The site on this SnoaL-like protein from Alcaligenaceae mixes greasy side chains with charges of both signs, spread over helices, loops and short stretches of strand. A nanobody binding here has to cover the nonpolar surface without burying a charge or a backbone group that has no partner.

Target: MSESVSPQERYKMIARWFEQLTLKSLDTIDTIYSPSAAFSDPFNDVVGIDRVKAVYAHMFATLDNPRFVLDRILTEDMSAFVLWTFEFQLSGQSHRIAGVTHFELDDHGLVTLHRDYWDAAKQVYEKVPLLGPVLRWLRKRMSA

Starting nanobody: EVQLVESGGGLVQAGGSLRLSCVASGISISGDLMAWYRQPPGNERDWVATIVRSKTNYADSVKGRFTVSRDNAKNTLYLQMNSLEPEDTATYYCWDWRRRIWGQGTLVTVSS

The predicted pose of the binder on its target:
Amino acid sequence: MSESVSPQERYKMIARWFEQLTLKSLDTIDTIYSPSAAFSDPFNDVVGIDRVKAVYAHMFATLDNPRFVLDRILTEDMSAFVLWTFEFQLSGQSHRIAGVTHFELDDHGLVTLHRDYWDAAKQVYEKVPLLGPVLRWLRKRMSA
Amino acid sequence: EVQLVESGGGLVQAGGSLRLSCVASGISISGDLMAWYRQPPGNERDWVATIVRSKTNYADSVKGRFTVSRDNAKNTLYLQMNSLEPEDTATYYCWDWRRRIWGQGTLVTVSS
Repeated sequence: MSESVSPQERYKMIARWFEQLTLKSLDTIDTIYSPSAAFSDPFNDVVGIDRVKAVYAHMFATLDNPRFVLDRILTEDMSAFVLWTFEFQLSGQSHRIAGVTHFELDDHGLVTLHRDYWDAAKQVYEKVPLLGPVLRWLRKRMSA
Repeated sequence: EVQLVESGGGLVQAGGSLRLSCVASGISISGDLMAWYRQPPGNERDWVATIVRSKTNYADSVKGRFTVSRDNAKNTLYLQMNSLEPEDTATYYCWDWRRRIWGQGTLVTVSS
């Protein structure tokens, strides 16, 4: 009847933290990330928990009602790949970004690697005035 | 040989308080990522609170009412539960990440 604590149990707790994330709850980031965590996404490449916290604080400062909807968690030992949809509002319009995060845990159960994969070109850059039309033209040229 | 043993559960009236203890043997818990979970009757285990080093985090349903703490000298994790509600009725478990172990649980029953 005694069961061991698995990395999957830990990743479920981490997932709950992301789904309930608010600007106020960022104060508990130390329960999720290693002090030396490496974090990358299409816009950021930082090391250190204070810099990771700054990424999320910036998200809340620039977007309305940002929230993560976690779709699937695939774990293998200390590693996980988490599929998610990020929803937010900007200027009264709803937006959605689909992505995947690669996580690694250290021996203390804290995230040491956080790497986001999502299509910044299609999801962000194509929506920028002047730059967007150029990128949309290029994408169409590369499409089958 | 390595064990976590919870105690302090019992029957309490709504509005009351209880303090749960989780005593570790065979390991030192200093600095460890540890958590309290609870399993209400007929339901799955649900996360309650986490401590790592000196930092804590709580589920929204218990925030402001429950406090997790750790006494390294006594090798013990505590859960102070105040303003208890019938919905807090559950078997409470502690766990330790480093050794990948759960305790056996202690039952808390909150009567209305």

Residues are numbered sequentially along each chain, not by an antibody scheme. The structures are computed, and the effect of each change is inferred from how favorable the predicted interface looks, so nothing here is measured.

At the start, the binder's CDR3 meets the target's N-terminal segment and the turn around Asp107 and His108. CDR2 lies along the target's Thr28, Asp30 and Thr31, while the binder's Trp47, Thr50 and Trp95 gather around target Met13.

## Mutant 1: L33W

L33W, in CDR1, is expected to hurt. The binder's Leu33 rests against target Arg10 and Gly109, and with tryptophan there the complex cannot be modelled reliably. The indole may be too large for that space.

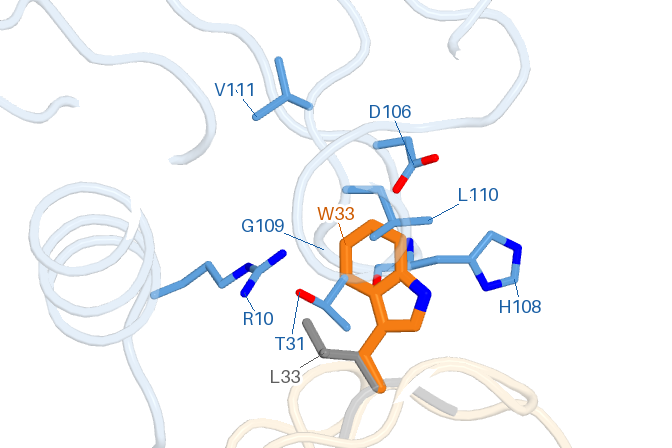
L33W is overlaid on the earlier pose near target Arg10 and Gly109, with the old side chain gray, the new one orange and target residues blue. Only one of the repeated predictions is pictured each time, with dashes for its possible hydrogen bonds; the description keeps to bonds found in a majority of the models.

## Mutant 2: W95Y and W97L

With W95Y and W97L in CDR3, computed binding goes down sharply. Trp95 covers target Val5 and Met13, while Trp97 spreads across Pro7, Arg10, Met78 and their neighbors and hydrogen bonds to the Asp107 backbone. The mutant has no dependable placement. Lost aromatic surface is a plausible cause, though neither change can be singled out.

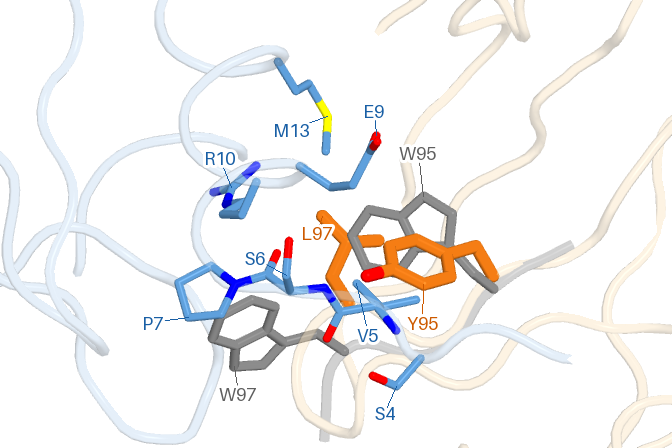
W95Y and W97L are overlaid on the earlier pose near target Val5, Pro7, Arg10 and Met13.

## Mutant 3: L33I

L33I is expected to hurt badly, and again leaves the binder's position uncertain. Isoleucine matches leucine in size but branches nearer the backbone. Taken with L33W, this suggests that shape matters as well as bulk beside target Arg10 and Gly109.

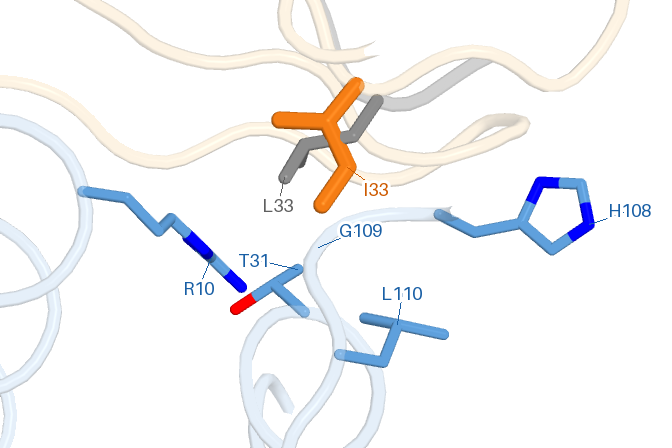
L33I is shown with target Arg10, His108 and Gly109.

## Mutant 4: T50I

T50I, in CDR2, sends computed binding up by a large margin and becomes the running best. Thr50 touches target Met13; isoleucine keeps that contact and also reaches Thr31, although the binder's Trp97 loses Val5. Trading a hydroxyl for more hydrocarbon probably improves coverage around the methionine in this design.

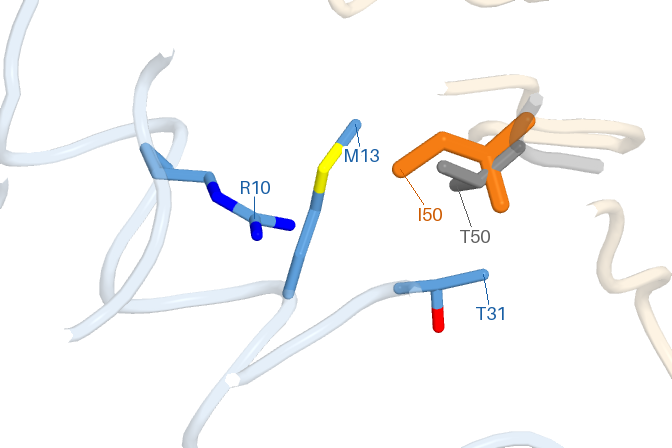
T50I is shown with target Arg10, Met13 and Thr31.

## Mutant 5: N57D and W97Y

N57D and W97Y together are expected to help, and both are carried forward. Asp57 adds a hydrogen bond to target Thr28, which Asn57 only touches in the preceding design. Tyr97 gives up Met78, Leu105 and the bond to the Asp107 backbone, but its own backbone bonds to Ser6. The binder's Trp95 also shifts from Val5 toward Ser6 and Glu9. The gain belongs to the pair.

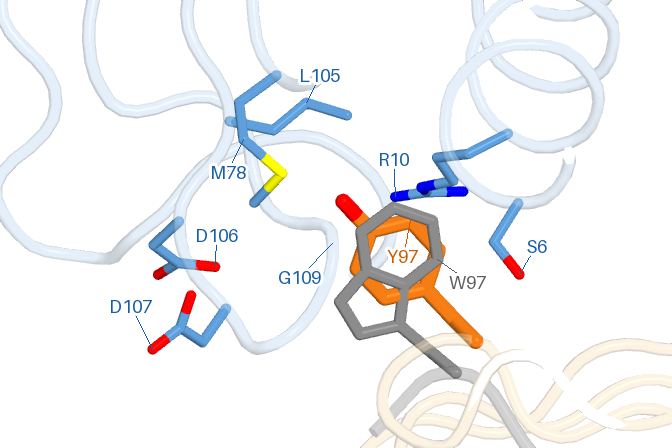
W97Y is shown with target Ser6, Arg10, Met78 and Asp107.

## Mutant 6: Y97W and R98L

Computed binding goes down with Y97W and R98L. Tryptophan recovers target Met78, Leu105 and the Asp107 backbone bond, but the Ser6 bond disappears and the binder's Trp95 leaves Ser6 and Glu9. Leu98 only grazes Asp107. Undoing the arrangement around Ser6 may be the cost, though this mutant cannot separate the changes.

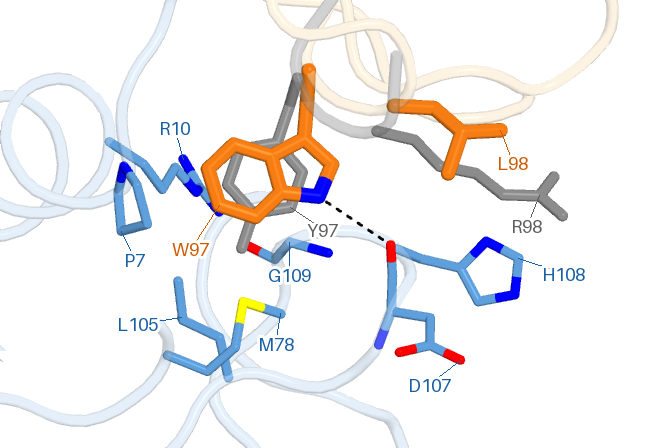
Y97W and R98L are shown with target Arg10, Met78, Asp107 and His108.

## Mutant 7: V52L and W95L

V52L with W95L is expected to hurt considerably. In CDR2, Leu52 meets the same target residues as valine, Thr31 and Leu110. Leu95 reaches only Val5, where tryptophan spans Ser6, Glu9 and Met13, and the binder's Tyr37 also loses Met13. The smaller side chain at 95 is the likelier culprit, but it is not tested alone.

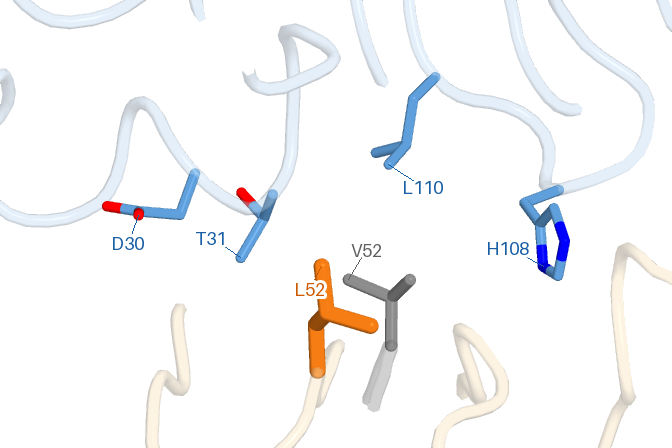
V52L is shown with target Asp30, Thr31 and Leu110.

## Mutant 8: T56V

T56V, in CDR2, takes computed binding steeply down. Threonine just brushes target Thr28 and Thr31, and the similarly shaped valine brushes only Thr28. Such marginal contacts do not explain the loss.

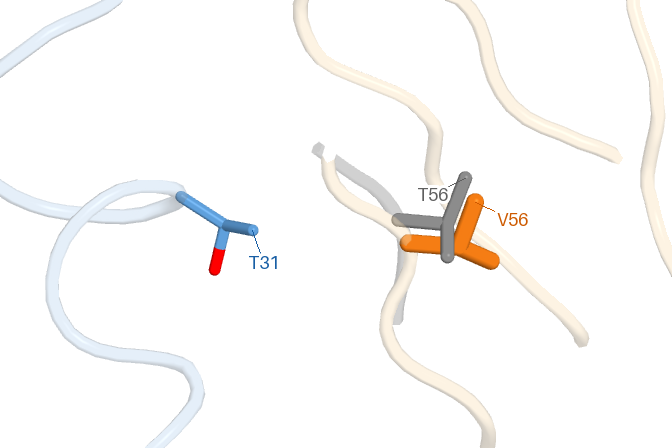
T56V is shown with target Thr31.

## Mutant 9: A35F

A35F, in CDR1, is expected to hurt a great deal. Ala35 scarcely reaches target Met13, and phenylalanine leaves no trustworthy model of the complex. The ring may not fit among the neighbors it has in this design.

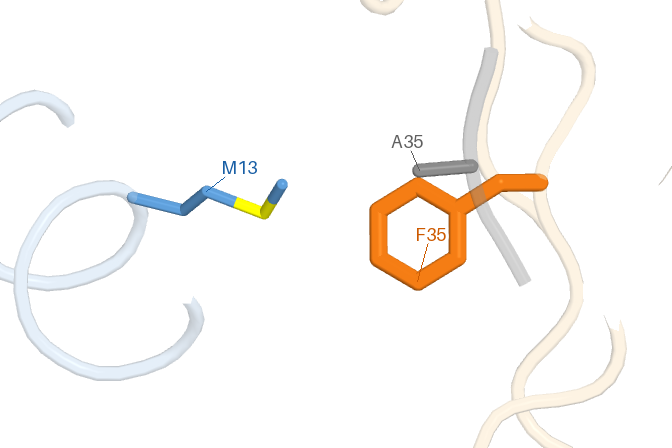
A35F is shown with target Met13.

## Mutant 10: R98L

R98L alone leaves computed binding about level and is not kept. Arg98 skims target Asp107 and His108, while leucine settles against Asp107, so the positive charge seems dispensable. This also points to Y97W as the likelier source of the loss in mutant 6.

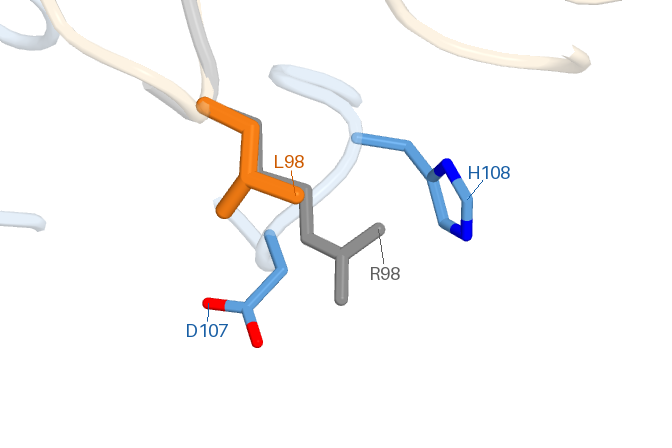
R98L is shown with target Asp107 and His108.

## Mutant 11: I50T and K55F

Under I50T and K55F, computed binding goes far down. Ile50 sits against target Met13, and Lys55 in CDR2 forms a salt bridge with Asp30. The mutant cannot be placed with any certainty. Phenylalanine is a poor partner for a carboxylate, but reversing the earlier gain at 50 could also account for the drop.

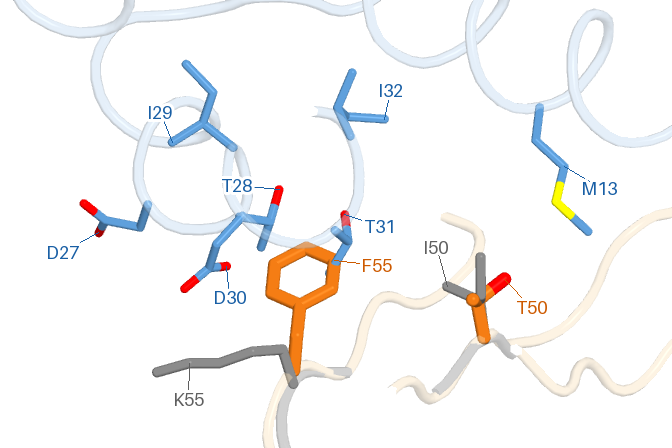
I50T and K55F are overlaid on the earlier pose near target Met13, Asp30 and Thr31.

## Mutant 12: Y97M and R100Y

Y97M and R100Y are expected to hurt severely. They remove the ring lying among target Pro7, Arg10 and His108, along with the binder's salt bridge from Arg100 to Asp77. Either loss could matter, and the model is too uncertain to show what replaces them.

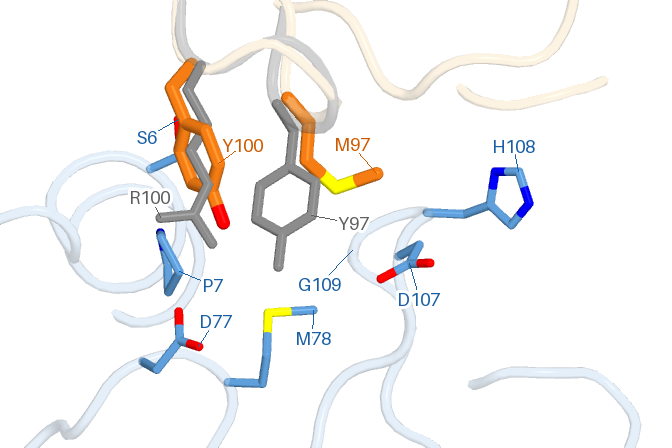
Y97M and R100Y are overlaid on the earlier pose near target Pro7, Asp77 and His108.

## Mutant 13: A35F and Y97W

Computed binding goes up with A35F and Y97W, and the pair enters the running best. Phe35 makes full contact with target Met13. Trp97 bonds to the Asp107 backbone and covers Val5 and Ser6, while the binder's Arg45 gains contacts with Met1 and Glu3 and its Asp46 and Trp47 lose Arg16.

Phe35 hurts beside Tyr97, and Trp97 appears to hurt beside Ala35, so the two seem to depend on each other. Perhaps together they let the binder sit at a slightly different angle.

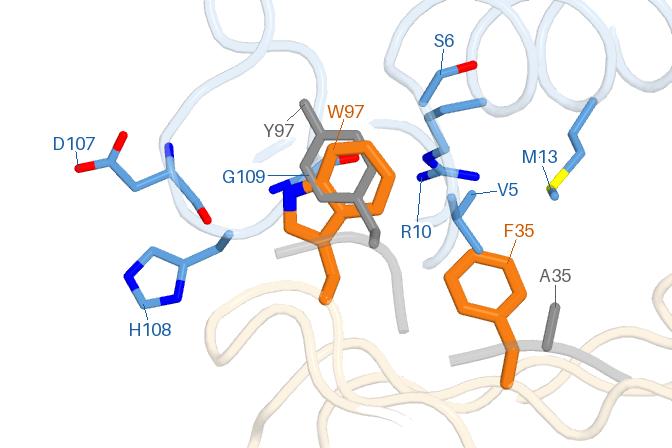
A35F and Y97W are shown with target Val5, Arg10, Met13 and Asp107.

## Mutant 14: T56N and D57L

T56N with D57L is expected to hurt heavily. Asn56 stays peripheral, Leu57 touches target Thr31 as well as Thr28, and the binder's Ile50 loses Thr31. Leucine may suit these hydroxyl-bearing neighbors less well than aspartate does, but the change at 56 could also be responsible.

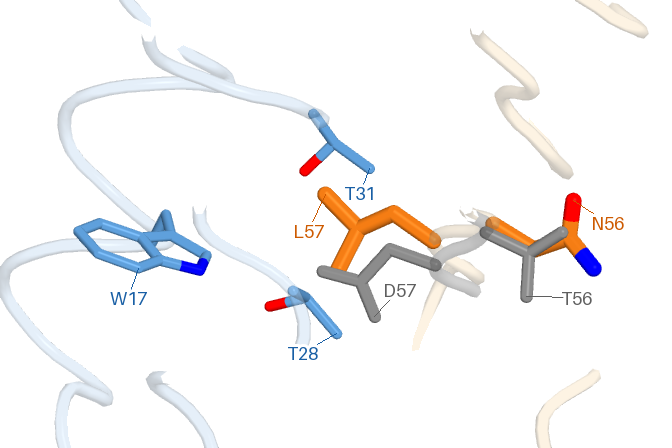
T56N and D57L are shown with target Trp17, Thr28 and Thr31.

## Mutant 15: T56V

On the current running best, T56V makes no clear difference to computed binding and is not kept. Valine, like threonine, only skirts target Thr28 and Thr31, while the binder's Asp57 loses Thr28. The contacts do not say why the penalty seen in mutant 8 is absent.

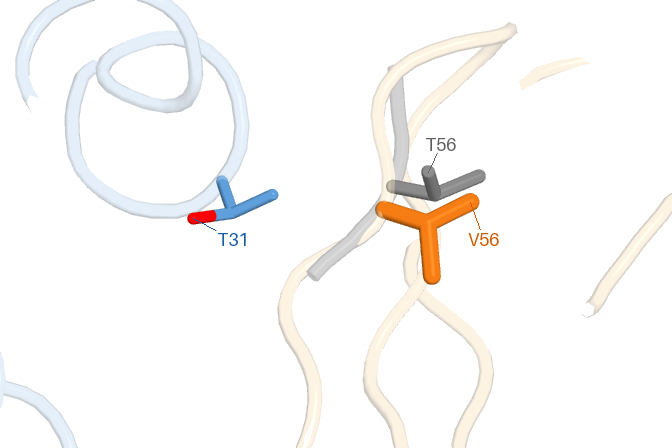
T56V is shown beside target Thr31.

## Mutant 16: I50T

With I50T, computed binding holds roughly steady, and Ile50 stays. Both side chains touch target Thr31, and the binder's Asp57 gains a salt bridge to Arg16. Now that Phe35 covers Met13, the extra hydrocarbon at 50 may be redundant.

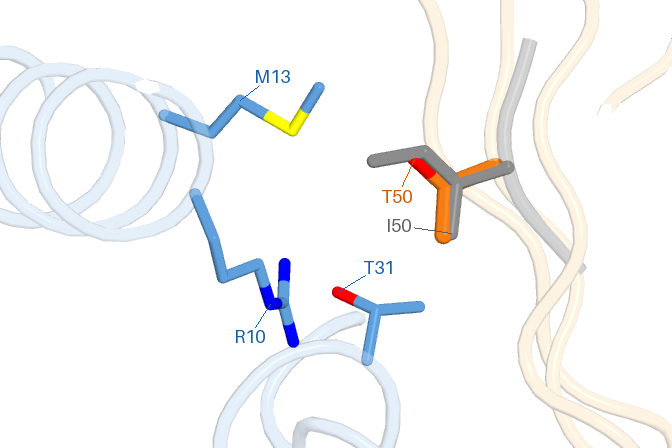
I50T is shown with target Arg10, Met13 and Thr31.

## Mutant 17: T56V and R98L

T56V and R98L together are expected neither to help nor to hurt, and are not carried forward. Val56 stays at the fringe, and Leu98 adds target Asp107 to arginine's contact with His108. Both positions seem tolerant in this background.

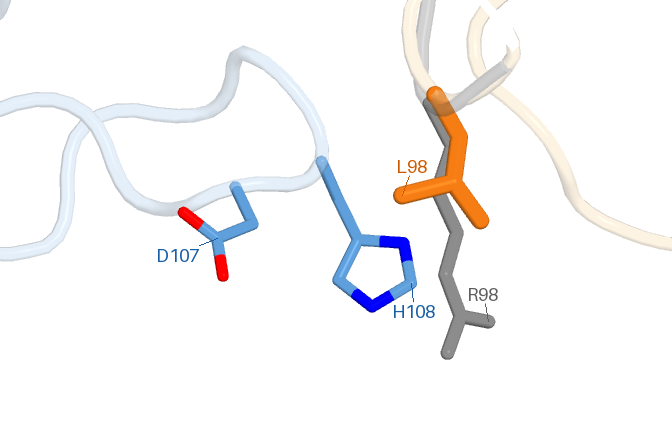
R98L is shown with target Asp107 and His108.

## What this target wants

The best design overall is mutant 13, which differs from the start by A35F, T50I and N57D. Its predicted binding is far better than the start's, and its interface is modelled with confidence.

Final nanobody: EVQLVESGGGLVQAGGSLRLSCVASGISISGDLMFWYRQPPGNERDWVAIIVRSKTDYADSVKGRFTVSRDNAKNTLYLQMNSLEPEDTATYYCWDWRRRIWGQGTLVTVSS

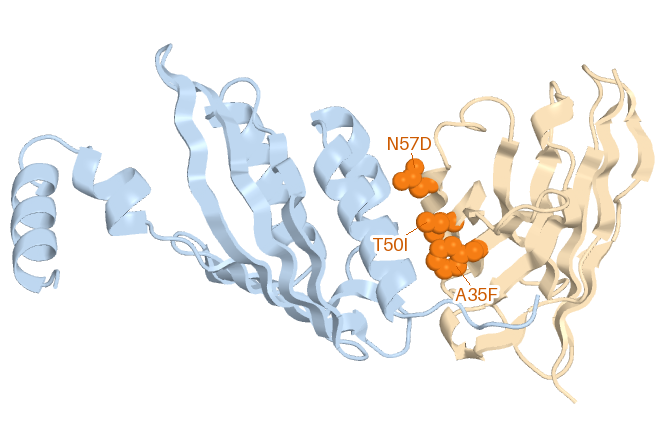
The final complex has the target in pale blue, the binder in pale orange and the side chains that differ from the start as orange spheres.

The predictions favor nonpolar cover over target Met13, supplied by the binder's Phe35, Tyr37 and Trp47. Isoleucine at 50 helps with Ala35 but looks optional in the final design. They also favor large aromatics in CDR3: Trp95 against the target's N-terminal segment, and a ring at 97 against Arg10, His108 and Gly109. Positions 35 and 97 are best chosen together, with alanine accompanying tyrosine and phenylalanine accompanying tryptophan.

Leucine is favored at binder position 33, beside target Gly109. Around the rim, the preferred designs keep polar side chains, with Asp57 by target Thr28 and Arg53 and Lys55 by Asp30. The framework's Tyr37 and Arg45 pair with target Glu9, although neither is varied here.

The changes to avoid are tryptophan or isoleucine at 33 and phenylalanine at 35 alongside Tyr97. Nonaromatic residues at 95 or 97 and hydrophobic ones at 55 or 57 also look unfavorable, though that evidence comes only from paired changes. Positions 56 and 98 offer no predicted gain, and the tolerance at 56 depends on the rest of the design.